The target is a LytTR family DNA-binding domain-containing protein from Bacillaceae, and the sequence used may represent just one of its domains.

Target sequence: MLKIEDIYFVYSQGAKVYFQTDENEYESKRKLYELEELLEKDFVRLNKSTLVNVSKISSMRMEKMGIMQILMDNDTTAHASRIYLKGLKKRLGIGRYT

Starting nanobody, numbered sequentially along the chain: QVQLQESGGGLVQAGGSLRLSCAASGSTFDISSMGWYRQAPGKLRELVAAITVRGRITYADSVKGRFTISRDNAKNTVYLQMNSLKAEDTAVYYCNAETRLPGRKSDYWGQGTQVTVSS

Predicted starting complex, target first:
């Protein structure tokens, strides 16, 4: 049984949406925006195609052109696009209290 | 998208040392896990050492204590320091870069550098 705590990303690819764990991927019948709402306590949107499990983020680094590189605790990398950075920072509580 | 170039191979006497370098070109070195593999004639390619994006290191049992992997992100280069070399270390050594992203895993390989250990 797939547990939220095992999921690193929810992502869309083509017409399909997937949950990605450390070693496997599982297809979802729900759309990405629906999963964003359903999983809002655990996940935040990084870009048009990807949600990230906030509890599994190891570090973040601002890249050129306002893109943020997100490093996960299993060495997977994702990128937050510029238009999603404000929402990401608000959700993580960074940038505002420093 | 990553091109890898190994250097530093050659002929060395048993008990000696050699340092391999792998220079990466392209945009993804800092998000790649890097590894050294080797292949002797007639044998399968085997992992020698790996260093992940977060800096976790793995060694094959046959090289533990003799080989050291390191990376220099400023130079986009990974190294393999090989000490106490043995004849069984003779092989072509390959650099590998692995990138893991949501929904995508990519591997890139160098052309290899020959290491020959004479007894």

All structures were computed, and the effect of each replacement was inferred from the modelled interface rather than measured.

The first candidate, with tryptophan in place of Pro102 in the binder's CDR3, was predicted to destabilize the complex severely. The proline had rested against Phe9, Tyr11, Thr50 and Ala78 of the target, a largely nonpolar patch that suits a compact ring. With tryptophan, the binder could not be placed reliably, so there were no new contacts to interpret. The indole may have been too large for the site, or the loop may have needed proline's restraint on its backbone.

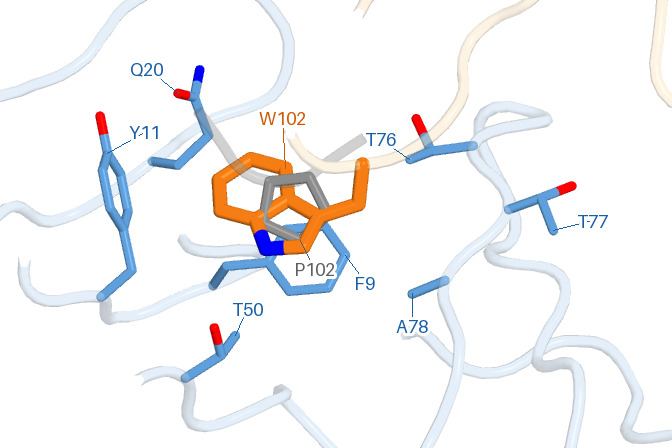
Tryptophan (new side chain, orange) in place of Pro102 (old side chain, gray), with target residues in blue, including Phe9, Tyr11, Thr50 and Ala78. The close-ups each come from a single predicted structure, whose polar contacts are dashed; the text follows the consensus of the predictions, so the two can differ.

With alanine in place of Pro102, the modelled interaction became weaker than in the starting design. Again no dependable binding arrangement emerged. Alanine is small and nonpolar, so excess bulk could not account for both results. A methyl group would cover less of the target patch around Phe9 and Ala78 and leave the backbone freer, which suggested that the ring itself mattered.

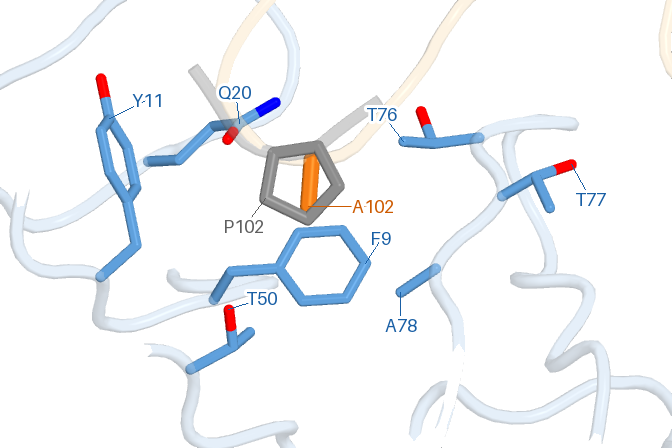
Alanine in place of Pro102, shown with target residues including Phe9, Tyr11, Thr50 and Ala78.

Asparagine in place of Thr52, in CDR2, lowered predicted affinity. Threonine had both hydrogen-bonded to the target's Asp75 and packed against it, whereas asparagine kept only the hydrogen bond. The binder's Arg54 exchanged its backbone hydrogen bond to Asp75 for a salt bridge and reached the backbone of target Met72. In CDR1, Asp30 gained a hydrogen bond to target His79, while Ile31 left target Thr77. The new polar contacts apparently did not make up for the poorer fit.

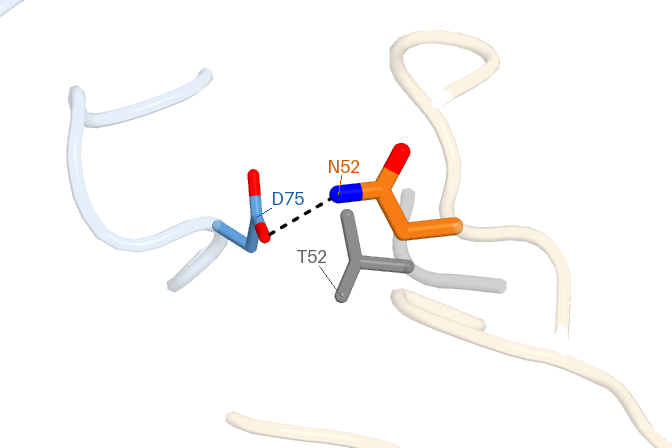
Asparagine in place of Thr52, beside the target's Asp75.

Tyrosine in place of Ser106, in CDR3, was predicted to stabilize the complex. Neither side chain made a persistent contact with the target, so the contacts offered no explanation. An aromatic ring here might have supported the loop's conformation, but that remained conjecture. This candidate became the running best, and Tyr106 was carried forward.

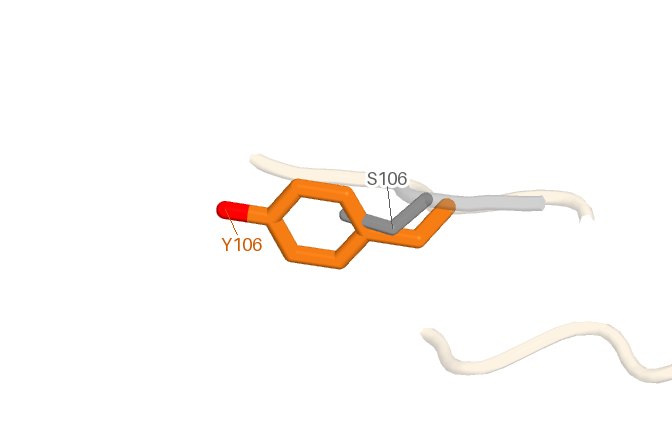
Tyrosine in place of Ser106, with no target residue near enough to be drawn.

Predicted affinity fell sharply with serine in place of Pro102. In the running best, the proline lay against the target's Phe9, Thr50 and Ala78, but the serine candidate had no trustworthy placement. A small polar side chain offers neither nonpolar surface nor backbone rigidity. Taken with tryptophan and alanine, it pointed to a need for proline's particular shape.

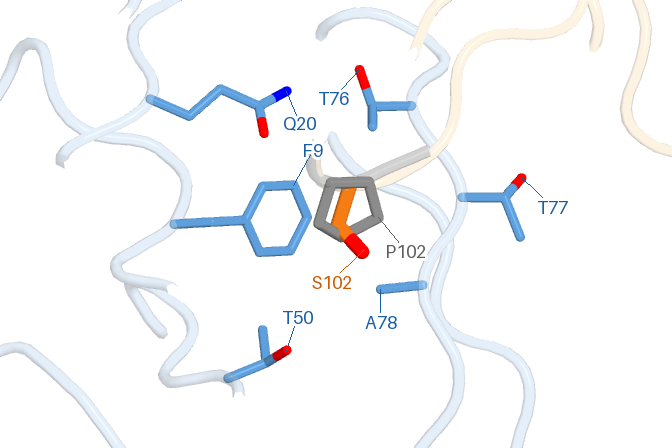
Serine in place of Pro102, shown with target residues including Phe9, Thr50 and Ala78.

The next candidate had valine in place of Gly103, and its modelled interaction was much weaker. Glycine had formed a backbone hydrogen bond with the target's Gln20. With valine, the position of the binder became uncertain. Glycine can adopt backbone angles that are unfavorable for a β-branched residue, and it takes up very little room. Either property could have allowed this part of CDR3 to approach the target.

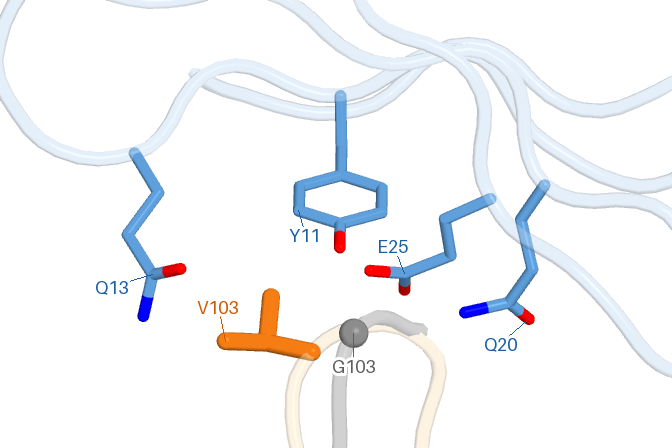
Valine in place of Gly103, near the target's Tyr11, Gln13, Gln20 and Glu25.

Isoleucine in place of Thr52 was predicted to destabilize the complex. It retained threonine's branching but lacked the hydroxyl that bonded to the target's Asp75, and it only grazed that residue. The binder's Val53 and Arg54 also lost their packing on target Leu71, although its Phe29 gained contact with target Ile70 and Thr77. Since asparagine had supplied the hydrogen bond without the packing, threonine's advantage probably lay in providing both.

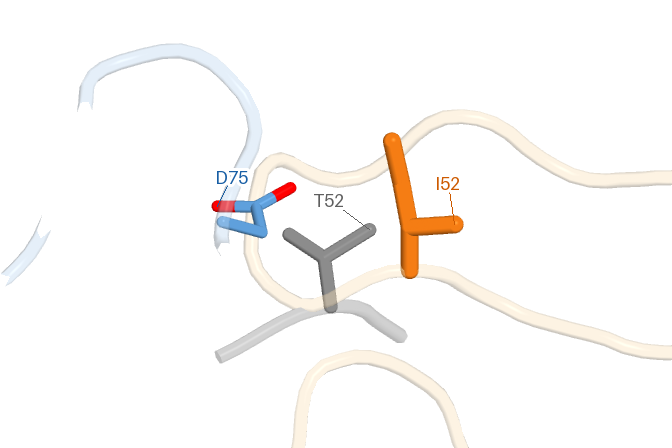
Isoleucine in place of Thr52, beside the target's Asp75.

Phenylalanine in place of Arg54, also in CDR2, brought a steep fall in predicted affinity. Arginine had lain against the target's Ser58, Leu71, Asp73 and Asp75. It had hydrogen-bonded to Ser58 and the backbone of Asp73, and through its own backbone to Asp75. Phenylalanine instead sat against target Ser59, Met60, Arg61, Gln69 and Leu71 in a shifted pose. The binder's Thr52 lost its hold on Asp75 and Val53 left Leu71, though Arg56 gained a salt bridge to Asp75. A long, positively charged hydrogen-bond donor seemed to keep CDR2 seated on this acidic stretch in a way the aromatic ring could not.

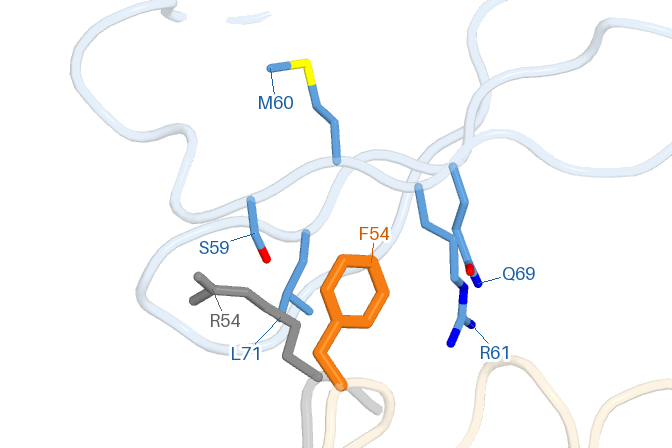
Phenylalanine in place of Arg54, with the old binder laid onto the new pose and the target's Ser59, Met60, Arg61, Gln69 and Leu71 drawn.

The modelled interaction weakened with isoleucine in place of Arg100, in CDR3. Arginine had formed a salt bridge with the target's Asp22 and hydrogen bonds to the backbones of Asp22 and Asn74. Isoleucine gave these up, while preserving the packing on target Thr76 and the main-chain hydrogen bond with Thr77. The lost polar contacts may have contributed in this background, but one replacement could not separate their value from the effect of side-chain shape.

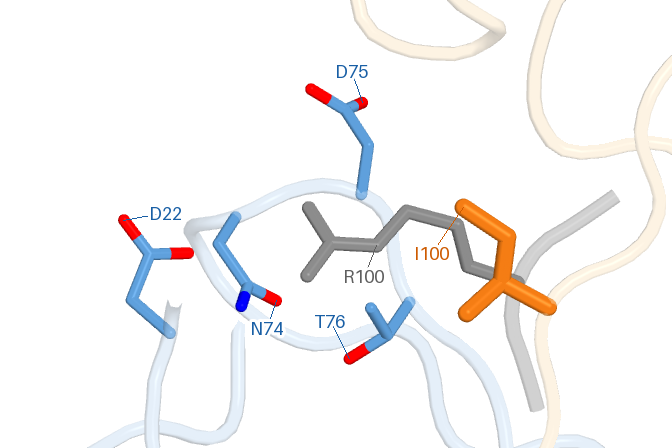
Isoleucine in place of Arg100, with the target's Asp22, Asn74, Asp75 and Thr76.

With serine in place of Phe29, in CDR1, predicted affinity rose. Phenylalanine had no lasting contact with the target, whereas serine formed a backbone hydrogen bond to the target's Gln69. Because the bond came from the main chain, the smaller residue may have helped by letting the loop settle differently against this polar surface. The binder's Leu101 lost its packing on target Thr77, but Ser29 nevertheless joined Tyr106 in the running best.

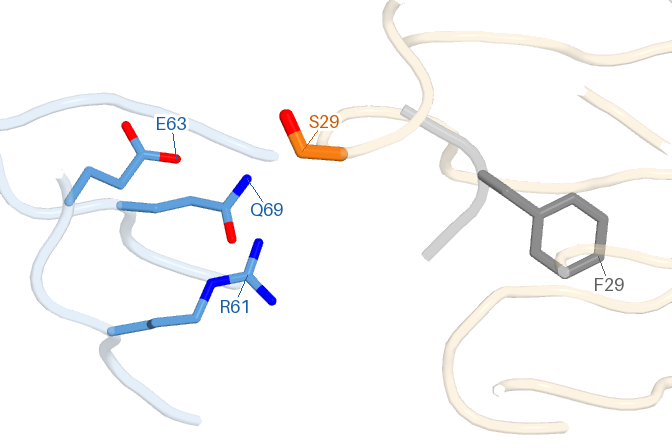
Serine in place of Phe29, with the old binder laid onto the new pose and the target's Arg61, Glu63 and Gln69 drawn.

Glycine in place of Leu101, in CDR3, left predicted affinity essentially unchanged. In the running best, leucine only brushed the target's Gln20, Thr76, Thr77 and His79. Glycine made a backbone hydrogen bond to Gln20, and the binder's Asp30 and Arg104 gained hydrogen bonds with Thr77. Meanwhile, Asp30 lost its bond to target Gln69, and the binder's Ser32 moved off target Asp75. Gains and losses appeared to balance, suggesting that the leucine side chain contributed little here. The replacement was not kept.

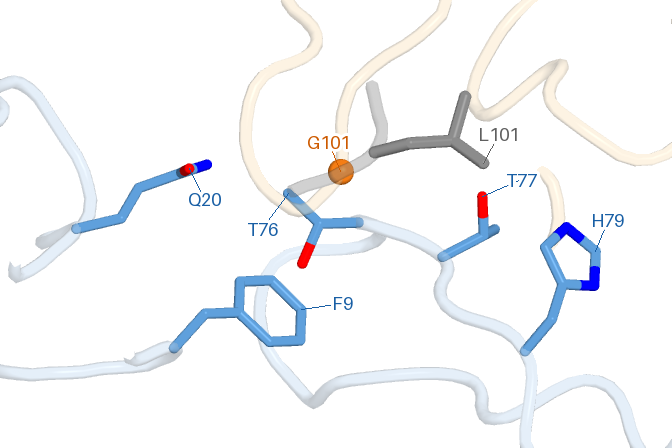
Glycine in place of Leu101, with the target's Phe9, Gln20, Thr76, Thr77 and His79.

Tyrosine in place of Arg100 was predicted to destabilize the complex greatly. Like isoleucine, it retained the contacts with the target's Thr76 and Thr77 but lost the salt bridge and hydrogen bond to Asp22. The binder's Leu101 regained its packing on Thr77. The contacts did not reveal why the penalty was so large, although a broad, rigid ring may have been harder to accommodate than arginine's flexible chain.

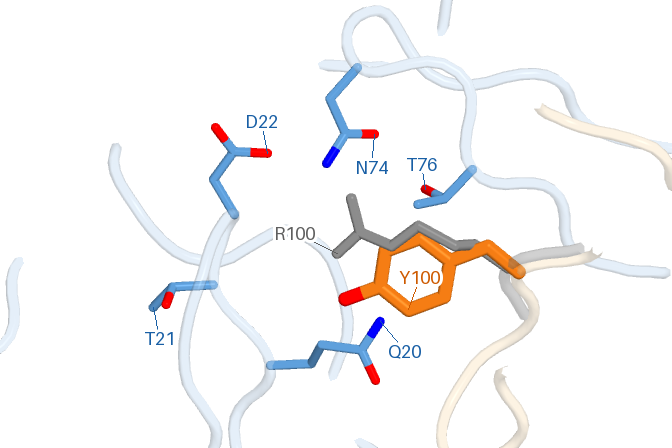
Tyrosine in place of Arg100, with the target's Gln20, Thr21, Asp22, Asn74 and Thr76.

The modelled interaction grew stronger with isoleucine in place of Thr99, in CDR3. Neither residue touched the target consistently, but the neighboring binder residues responded: Arg100 regained its hydrogen bond to the backbone of target Asn74, and Leu101 packed on target Thr77. Isoleucine favors an extended backbone and may have helped to position this segment. Ile99 was added to Ser29 and Tyr106 in the running best.

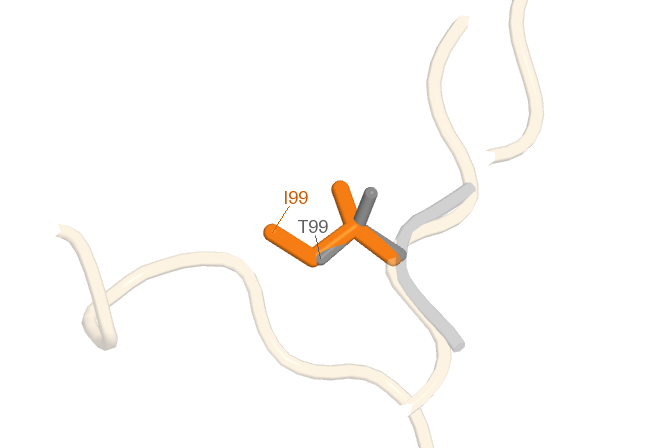
Isoleucine in place of Thr99, with no target residue near enough to be drawn.

Valine in place of Arg100 made little difference to the modelled interaction. It lost arginine's contacts with the target's Asp22 and Asn74 and kept those with Thr76 and Thr77, just as isoleucine had. The binder's Ser32 also gained a hydrogen bond to the backbone of target Asp75. The salt bridge was therefore dispensable in this setting. Valine's smaller size, the new bond or the presence of Ile99 might explain the contrast with isoleucine and tyrosine, which had been tested in earlier backgrounds. Arg100 was retained.

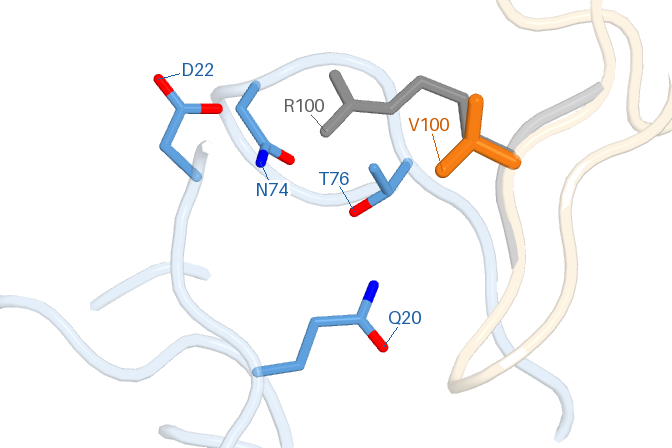
Valine in place of Arg100, with the target's Gln20, Asp22, Asn74 and Thr76.

Predicted affinity fell markedly with glycine in place of Asp30, in CDR1. Aspartate had hydrogen-bonded to the target's Gln69 and His79 while lying against Thr77. Glycine made only glancing contact with Gln69 and Thr77. Although the binder's Ser29 gained a hydrogen bond to target Glu63, its Arg54 lost packing on target Ser58 and Leu71. Removing the carboxylate seemed to loosen the fit beyond CDR1 itself.

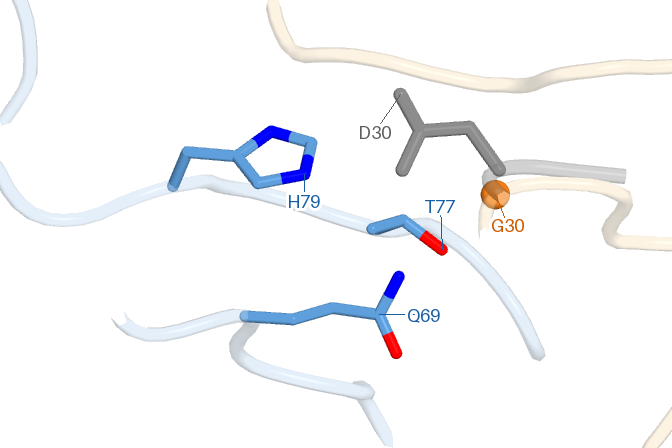
Glycine in place of Asp30, with the target's Gln69, Thr77 and His79.

Tyrosine in place of Asp30 made the modelled interaction far weaker. It hydrogen-bonded to the target's His79 and packed against it, but lost the contacts with Gln69 and Thr77. Neither removing the side chain nor enlarging it had preserved the link between Gln69 and His79. The short, branched carboxylate of aspartate probably had the reach and geometry to engage both.

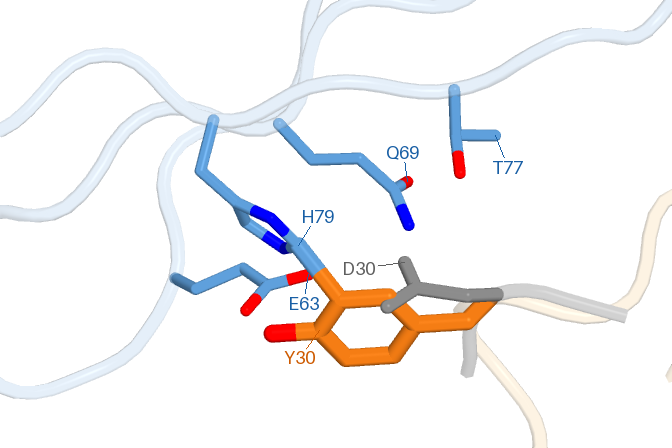
Tyrosine in place of Asp30, with the target's Glu63, Gln69, Thr77 and His79.

The best design overall carried serine in place of Phe29, isoleucine in place of Thr99 and tyrosine in place of Ser106. Its predicted affinity was much higher than that of the starting nanobody, although the interface was modelled with only moderate confidence.

Final sequence: QVQLQESGGGLVQAGGSLRLSCAASGSTSDISSMGWYRQAPGKLRELVAAITVRGRITYADSVKGRFTISRDNAKNTVYLQMNSLKAEDTAVYYCNAEIRLPGRKYDYWGQGTQVTVSS

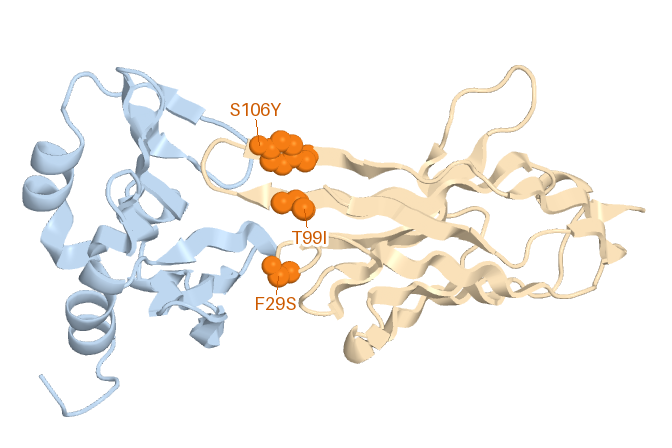
The whole final complex, with the target in pale blue, the binder in pale orange and the side chains that differ from the start as orange spheres.

The predictions favored a binder that engaged this target through all three CDRs. In CDR1, they favored a small residue at position 29, with its backbone bonded to target Gln69, and aspartate at 30, linking target Gln69 and His79. In CDR2, they favored threonine at 52 and arginine at 54 against the acidic region around target Asp73 and Asp75, with the binder's Val53 on target Leu71 and its Arg56 paired with Asp75. In CDR3, they favored proline at 102 on the target patch of Phe9, Tyr11, Thr50 and Ala78, followed by glycine, whose backbone reached target Gln13 and Gln20. Position 100 packed on target Thr76 and paired through its backbone with Thr77, and either arginine or valine served there in the final background.

The predictions disfavored aromatic rings at binder positions 30, 54, 100 and 102, loss of the side chain at 30, and every alternative tried for Thr52, Pro102 and Gly103. Larger, more hydrophobic side chains were favored instead at 99 and 106, away from direct contact, where they may have supported the shape of CDR3.